# Antibody Fv mutants against a helix-turn-helix type 11 domain-containing protein

The target is a helix-turn-helix type 11 domain-containing protein from Eubacteriales Family XIII. Incertae Sedis.

Target sequence: MIEELIKKFNLSSREIVLVNMLDNATKEHPVTREDIMRTFSVCDRTGRGMIEDLREKGVRVNGTSKDKGYWLIRTQKELDCFLRDYLSKSNTMRRRAENMKYQGEDRQVNLFELL

Starting Fv, each chain numbered sequentially: VH: EVQLQQSGPELVQPGASVKISCKTSGYSYYTAYIHWVKQSHGKSLEWIGGIYTNGGSTSYKQSFKDKATLTVDKSSSTAYMELNSLTSEDSAVYYCATQLFAYWGQGTLVTVSA VL: DILLTQSPAILSVSPGERVSFSCRASQSVSDVIHWFQQRINGSPRLLIEYSNELASGIPSRFSGSGSGTDFTLTINSVESEDIADYYCQQLYLYPYTFGSGTKLEIK

Predicted starting complex, target first:
Amino acid sequence: MIEELIKKFNLSSREIVLVNMLDNATKEHPVTREDIMRTFSVCDRTGRGMIEDLREKGVRVNGTSKDKGYWLIRTQKELDCFLRDYLSKSNTMRRRAENMKYQGEDRQVNLFELL
Amino acid sequence: EVQLQQSGPELVQPGASVKISCKTSGYSYYTAYIHWVKQSHGKSLEWIGGIYTNGGSTSYKQSFKDKATLTVDKSSSTAYMELNSLTSEDSAVYYCATQLFAYWGQGTLVTVSA
Amino acid sequence: DILLTQSPAILSVSPGERVSFSCRASQSVSDVIHWFQQRINGSPRLLIEYSNELASGIPSRFSGSGSGTDFTLTINSVESEDIADYYCQQLYLYPYTFGSGTKLEIK
Repeated sequence: MIEELIKKFNLSSREIVLVNMLDNATKEHPVTREDIMRTFSVCDRTGRGMIEDLREKGVRVNGTSKDKGYWLIRTQKELDCFLRDYLSKSNTMRRRAENMKYQGEDRQVNLFELL
Repeated sequence: EVQLQQSGPELVQPGASVKISCKTSGYSYYTAYIHWVKQSHGKSLEWIGGIYTNGGSTSYKQSFKDKATLTVDKSSSTAYMELNSLTSEDSAVYYCATQLFAYWGQGTLVTVSA
Repeated sequence: DILLTQSPAILSVSPGERVSFSCRASQSVSDVIHWFQQRINGSPRLLIEYSNELASGIPSRFSGSGSGTDFTLTINSVESEDIADYYCQQLYLYPYTFGSGTKLEIK
């Protein structure tokens, strides 16, 4: 029930409205980024931030980069699917960051100066 | 600007049906969700339900589930509400409104007369 | 369903006076209360969002306050154009509900 979710995660007033919108949404008819922008009078970055703030609190919000918007995860199977995709992207970002740090390091040794 | 233009007044007999239109304009990606609200003469506002304009998912107040049917024509940016089996208790002004009720249509008067 | 009770049903004041409208919810609705003005033969007009945030284009003489169950709309200096009915609405839980309304009259 949405009220339990509101209380469990101590949602702000705008988060309460957003979660009600998400609860009425489906994969086929999601809450789009544009819906969030218009509803809350925010730019795209701020709207996406609202979704990430919900996820940070633990609210199970579906919607990957392949989807046109967001809705609530309602089953364990949906959660497992979402987390697999979400963590895969996180692992890719971590791997790329390590490559930039490790493989981009310039370690030149001038052998002529040693000899 | 966002504008909601509703169809004109309806005078109908008991037992008939009526279909009210709500055309949205003024923004290339209008409201995603249109609410419908009833206001009986001299009384408060009552939420009937709402519909996503982008594919027709609906939500209804339980008392209106068998009375009202919400539909949408995305190509014309028009939402519709059909009221069936009309009685004198259905005589009211009916409004459409955007998500969070920031913009309202002008209202459609439905009068059910014997 | 969350019941919103507005009191009094009618407020009668003189121009320039300060007036307050009360809205009480049957359970906590956090800050998720909006306020509307409806002039005779007009559509509802959004005044206040989220208890205390002034909607776009609304004069600064309007303000809102409250949290939980008790909410107030205030006009700090009433003008003749403010003759209308005023409604609160909760958007905390479906079904969204409206208050009973308060009619503002100007003497």

None of these binders has been made or assayed, and all structures and binding effects are computed predictions.

## CDR-H3, CDR-H1 and the light-chain loops

The first mutant is heavy L100->P, replacing a leucine that rests against target V17 and T39. Versus the template (the best design so far, here the starting Fv), it is predicted to bind about equally well. Proline only grazes T39, but heavy S28 and Q99 pick up target R38, which may compensate. The template is retained.

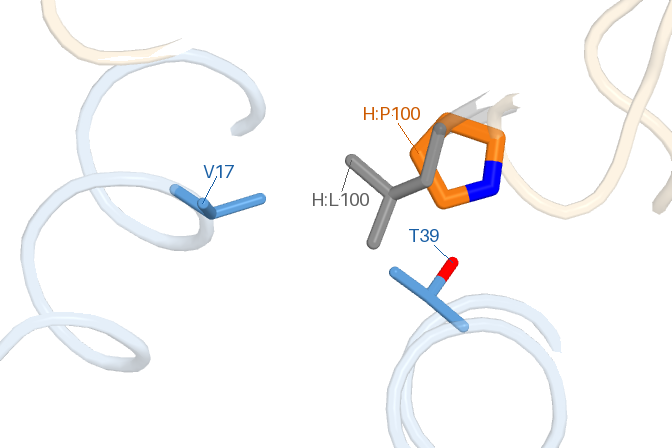
Heavy L100->P beside target V17 and T39, with the old side chain gray, the new one orange and target residues blue. Only one of the repeated predictions is pictured each time, with dashes for its possible hydrogen bonds; the discussion ignores those that don't recur across predictions.

Heavy Y29->D + light S30->L changes a tyrosine that lies against target E34, its backbone hydrogen-bonded to R38, and a serine that brushes I16. Predicted recognition is roughly equal to that of the template, which stays. The aspartate has no stable partner, and the leucine skims target I6, L11 and I16. Heavy Q99 gains target M21 while light V32 loses I16, so the changes may cancel.

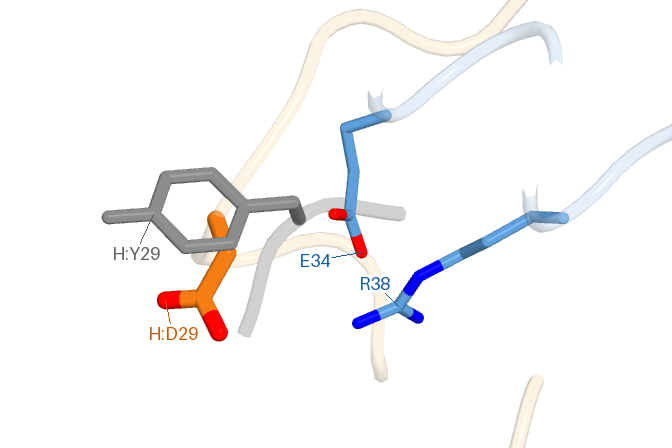
Heavy Y29->D with target E34 and R38.

In heavy Y30->E + light E53->W, the original tyrosine is marginally in contact with target R14's distant neighbour on the binding surface, R38, while the glutamate forms a salt bridge with R14 itself. The pair makes the Fv a far poorer predicted binder and is dropped. No reliable complex emerges. Losing the charge partner of R14 is a plausible cause, although the heavy mutation may contribute.

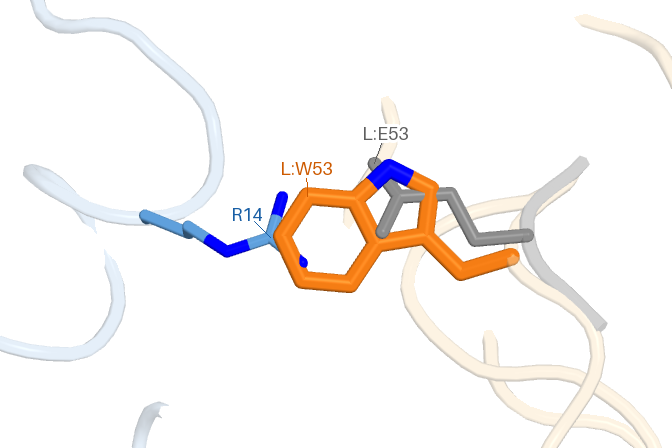
Light E53->W near target R14, with the mutant laid onto the template's pose.

Heavy Y29->W + light L93->W replaces the tyrosine beside target E34 and R38 and a leucine nestled against I2 and E3. Predicted affinity falls sharply, and the template stands. The binding pose becomes uncertain. One or both indole rings may be too large for their sites.

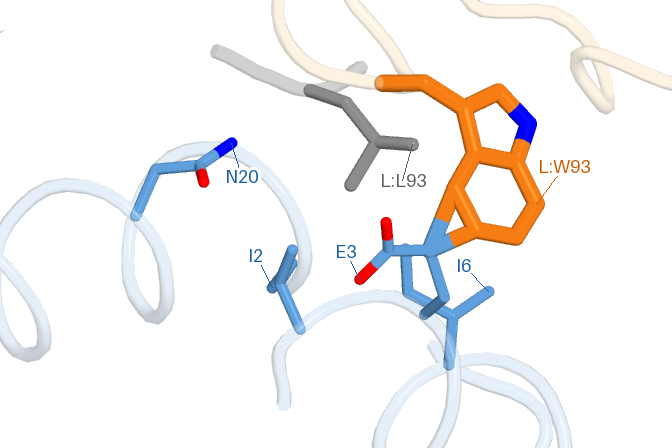
Light L93->W with target I2, E3, I6 and N20.

Heavy A32->L + light Y94->F alters an alanine against target D35 and a tyrosine that contacts N20 and hydrogen-bonds to N24. The mutant is modelled to bind about as well as the template and is not adopted. Both new side chains meet the same partners only lightly, and heavy Y52 loses its hydrogen bond to the target M21 backbone. The contacts do not explain why these losses cost so little.

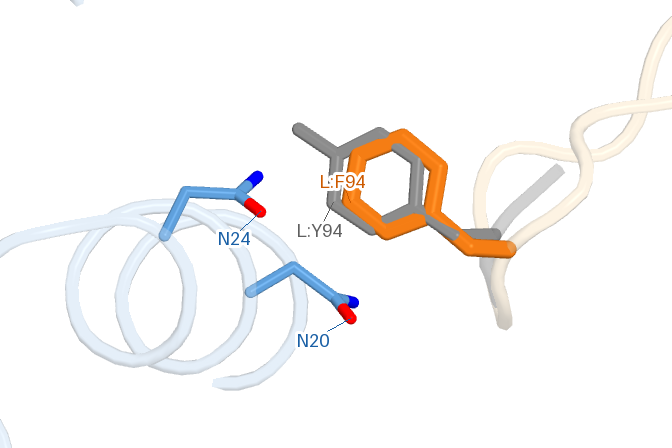
Light Y94->F with target N20 and N24.

## Around target T39, V17 and N24

Heavy Y30->S + heavy Q99->P exchanges a tyrosine at the fringe of target R38 and a glutamine lying against T39. Predicted recognition improves, and this mutant becomes the template. The serine still only brushes R38, and the proline keeps the contact with T39. Proline may stiffen CDR-H3 in a useful shape, but the contacts reveal no cause and neither mutation is tested alone.

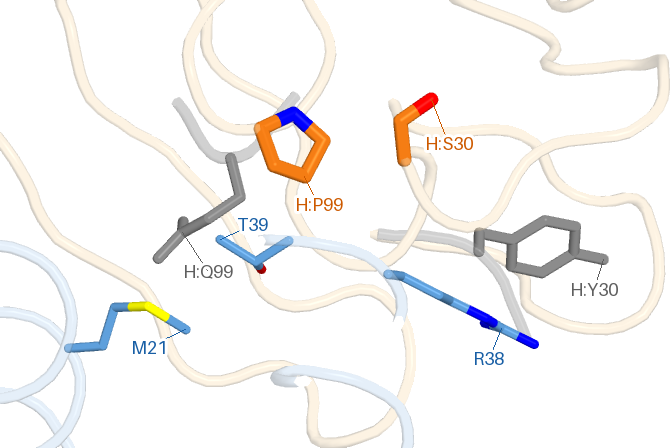
Heavy Q99->P + heavy Y30->S with target M21, R38 and T39.

Light L91->K replaces a leucine loosely adjoining target I16, V17 and N20. It makes the Fv a much poorer predicted binder and is discarded. Lysine has the same faint contacts, and added packing of heavy Y52 with target D35 and light Y50 with V17 does not rescue it. The likely penalty is a charge placed beside hydrophobic residues, where it would be poorly solvated.

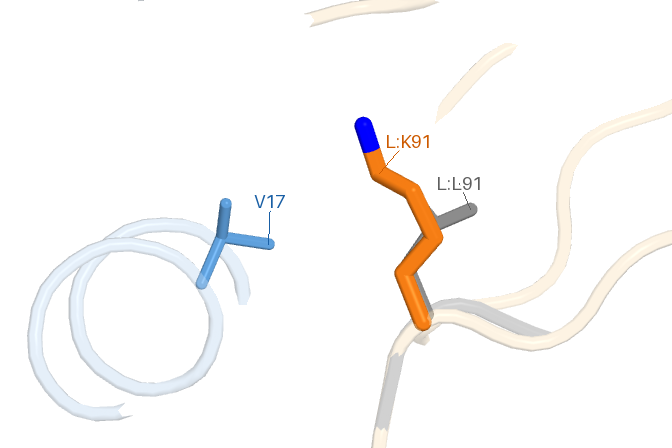
Light L91->K beside target V17.

Heavy S59->I changes a serine that scarcely reaches target N24. Predicted affinity rises, and the mutation enters the template. Isoleucine now sits against N24, while light Y94 gives up its own packing there. The larger, branched side chain probably covers this asparagine better than serine can.

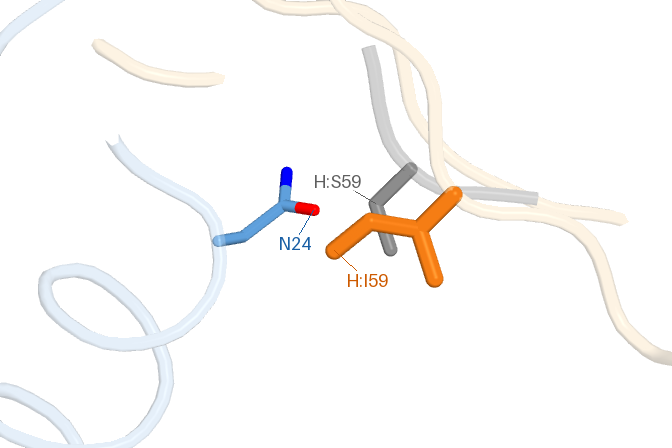
Heavy S59->I beside target N24.

## CDR-L1, CDR-L3 and the heavy-chain rim

Heavy N54->K + light S30->F replaces residues in slight contact with target T32 and I16, respectively. Versus the template, it is expected to bind far worse and is set aside. No dependable pose is found. Target E34 and D35 lie nearby, but lysine may be too long to exploit their charge. Alternatively, phenylalanine may crowd a site that earlier accepted leucine.

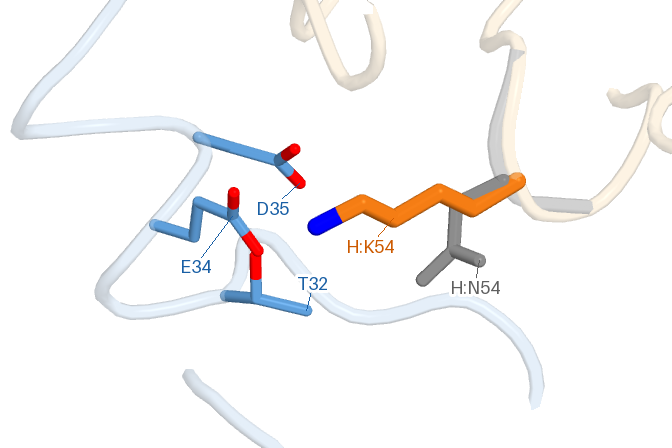
Heavy N54->K near target T32, E34 and D35, with the mutant laid onto the template's pose.

Light D31->N + light L91->D alters an aspartate that grazes target S13 and the leucine near I16, V17 and N20. Predicted recognition is much poorer, so the template is unchanged. The complex cannot be placed with confidence. Together with the lysine result, this suggests that light 91 tolerates neither charge, though light D31->N may share responsibility.

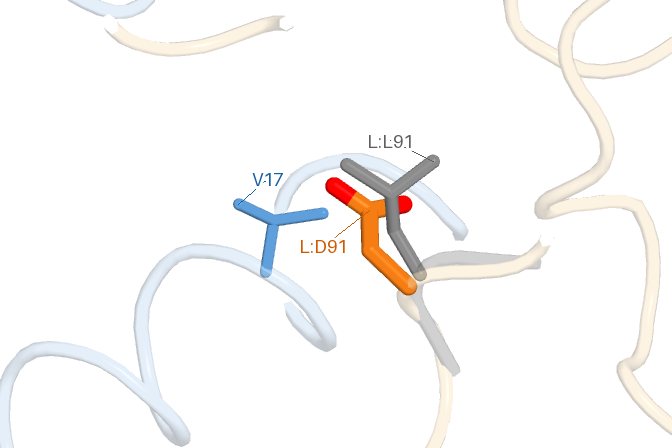
Light L91->D near target V17, with the mutant laid onto the template's pose.

Heavy Y29->E + light V32->L changes a tyrosine that now only skims target R38 and a valine seated against S13 and I16. The pair makes the Fv a poorer predicted binder and is not kept. Leucine extends its contacts to target V17, but the glutamate lands against target E34. Repulsion between these acids is a likely cost; the earlier, shorter aspartate made no lasting contact and was tolerated.

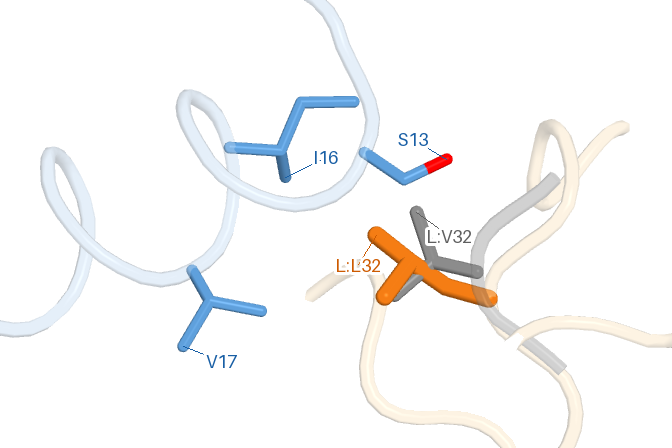
Light V32->L with target S13, I16 and V17.

Light L91->V + light Y92->F shortens the leucine near target V17 and removes the hydroxyl from a tyrosine that spans E3, I6 and I16, its backbone hydrogen-bonded to N20. Predicted affinity drops steeply, and the template remains. There is no trustworthy pose to inspect. Both mutations are conservative, which suggests that this part of CDR-L3 depends on exact shape, on the hydroxyl, or on both.

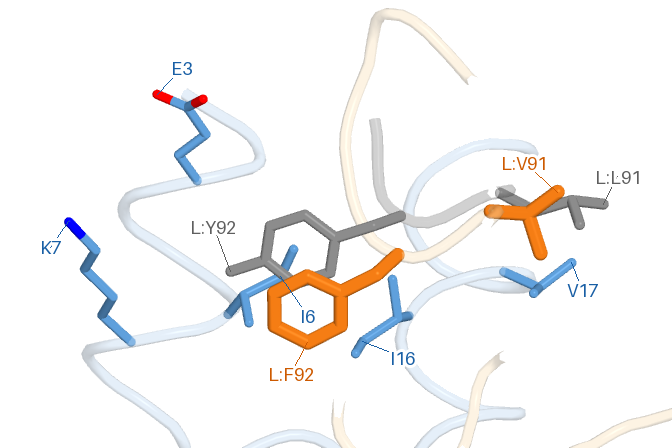
Light Y92->F + light L91->V with target E3, I6, K7, I16 and V17.

Heavy I59->L + heavy L100->F replaces the isoleucine against target N24 and the leucine against T39. The mutant is predicted to bind far worse than the template and is rejected. Its docking is uncertain. Since the smaller proline was tolerated at heavy 100, an aromatic ring may overfill that space, although altered branching at heavy 59 could also matter.

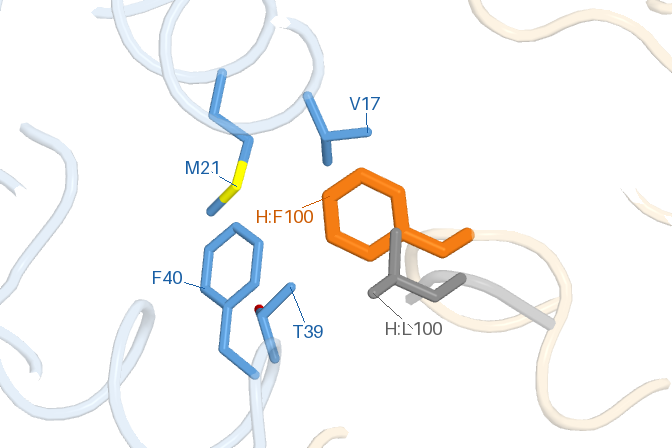
Heavy L100->F with target V17, M21, T39 and F40.

## The target's H29 loop and the S13–N20 helix face

Heavy G55->F adds a ring where glycine makes only glancing contact with target H29. Predicted recognition is about equal to that of the template, which is retained. Phenylalanine spreads over target H29, P30, T32 and K68, while heavy P99 loses its packing with T39. The gain at one site may be offset at the other.

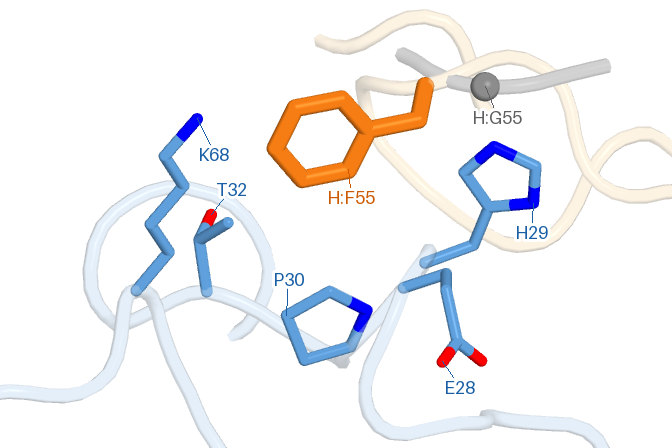
Heavy G55->F with target E28, H29, P30, T32 and K68.

Light Y92->W + light Y94->T changes the tyrosine spanning target E3, I6 and I16 and the tyrosine against N20. It makes the Fv a far poorer predicted binder and is not carried forward. No convincing pose remains. Tryptophan may fit badly at light 92, or light 94 may need the ring that the earlier phenylalanine preserved.

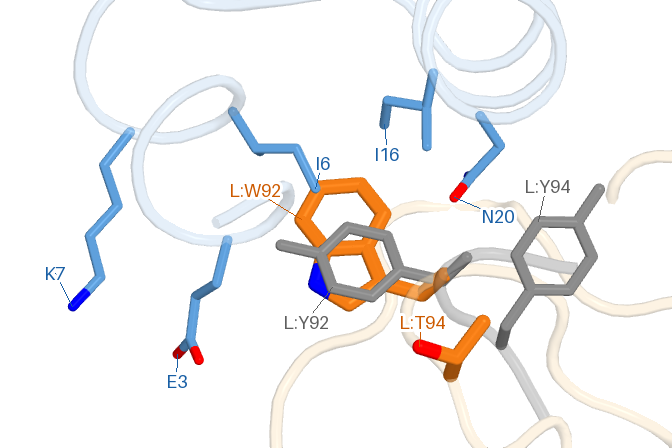
Light Y92->W + light Y94->T with target E3, I6, K7, I16 and N20.

Heavy Y52->L + heavy S57->G trims residues that now only brush target D35 and H29, respectively. Predicted affinity increases, giving a new template. Leucine lightly touches target P30 and D35, and glycine stays near H29. The firmer gains lie elsewhere: heavy Y33 meets target M21, and the heavy T58 backbone hydrogen-bonds to N24. Smaller side chains may let CDR-H2 settle closer, though the two effects cannot be separated.

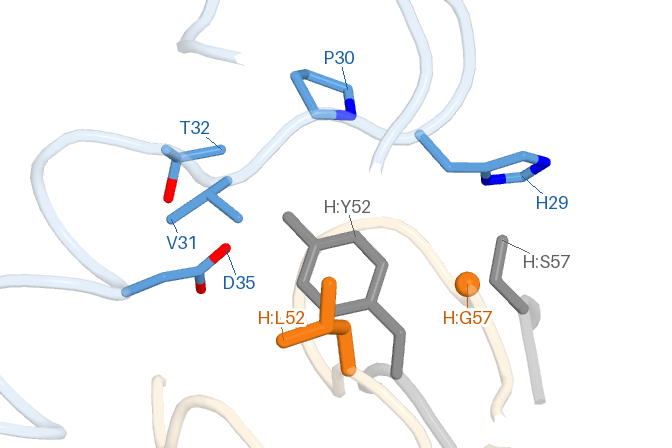
Heavy Y52->L + heavy S57->G with target H29, P30, V31, T32 and D35.

Heavy G55->S + light Y50->F changes a glycine whose backbone now hydrogen-bonds to target H29 and a tyrosine lying against S13 and R14. The mutant is predicted to bind better than the template and replaces it. Serine keeps the backbone bond and adds packing against H29, while phenylalanine reaches target V17 as well as S13 and R14. A less polar ring may suit V17, but either mutation could supply the gain.

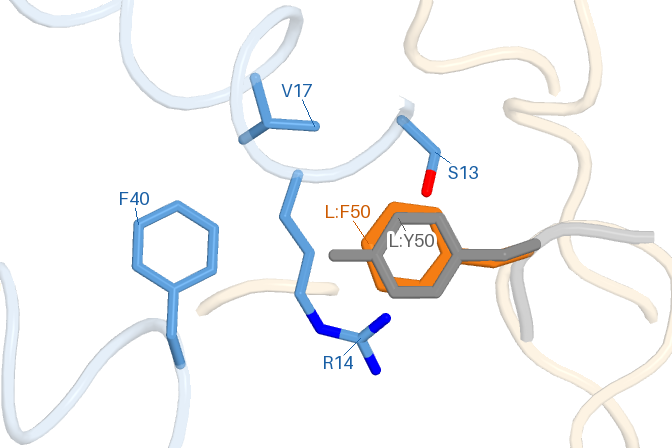
Light Y50->F with target S13, R14, V17 and F40.

## The complete interface

The best design overall carries heavy Y30->S + Y52->L + G55->S + S57->G + S59->I + Q99->P, together with light Y50->F. It is predicted to bind far better than the starting Fv, and its interface is modelled with confidence.

Final Fv: VH: EVQLQQSGPELVQPGASVKISCKTSGYSYSTAYIHWVKQSHGKSLEWIGGILTNSGGTIYKQSFKDKATLTVDKSSSTAYMELNSLTSEDSAVYYCATPLFAYWGQGTLVTVSA VL: DILLTQSPAILSVSPGERVSFSCRASQSVSDVIHWFQQRINGSPRLLIEFSNELASGIPSRFSGSGSGTDFTLTINSVESEDIADYYCQQLYLYPYTFGSGTKLEIK

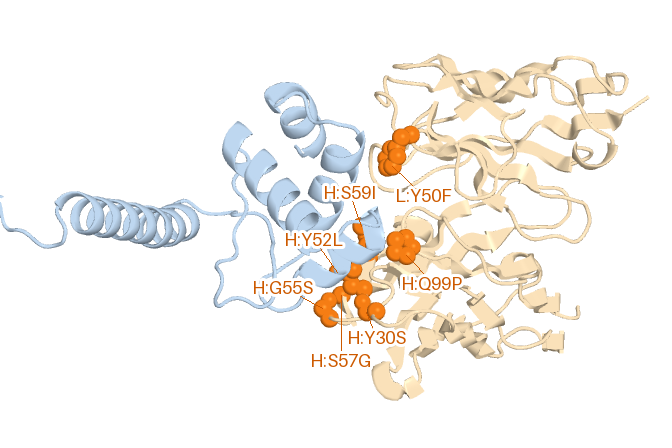
The whole final complex, with the target pale blue, the binder pale orange and side chains that differ from the start as orange spheres.

On the light chain, the predictions favor hydrophobic and aromatic cover for the target's N-terminal helical surface. Light V32 and F50 cover target S13, I16 and V17 between them, and acidic light E53 pairs with R14. CDR-L3 appears best left intact, with leucine at 91, tyrosine at 92 across target E3, I6 and I16, leucine at 93 and an aromatic ring at 94 against N20. Light Q27 adds a hydrogen bond to target E3.

On the heavy chain, they favor compact P99 and L100 at target T39, isoleucine at 59 against N24, and Y33 against M21 with a hydrogen bond to N24. A trimmed CDR-H2, with L52, S55 and G57, suits the target's H29 loop. Heavy N54 hydrogen-bonds to target T32 and D35, while heavy A32 and Y27 meet D35 and R38, respectively.

The clearest thing to avoid is lysine at light 91, and probably any charge there. Paired mutants also argue, less decisively, against glutamate beside target E34, removal of the R14 salt bridge, and larger aromatic rings at light 30, 92 or 93 or heavy 29 or 100. Extra contact alone, as with heavy F55, does not guarantee stronger predicted binding.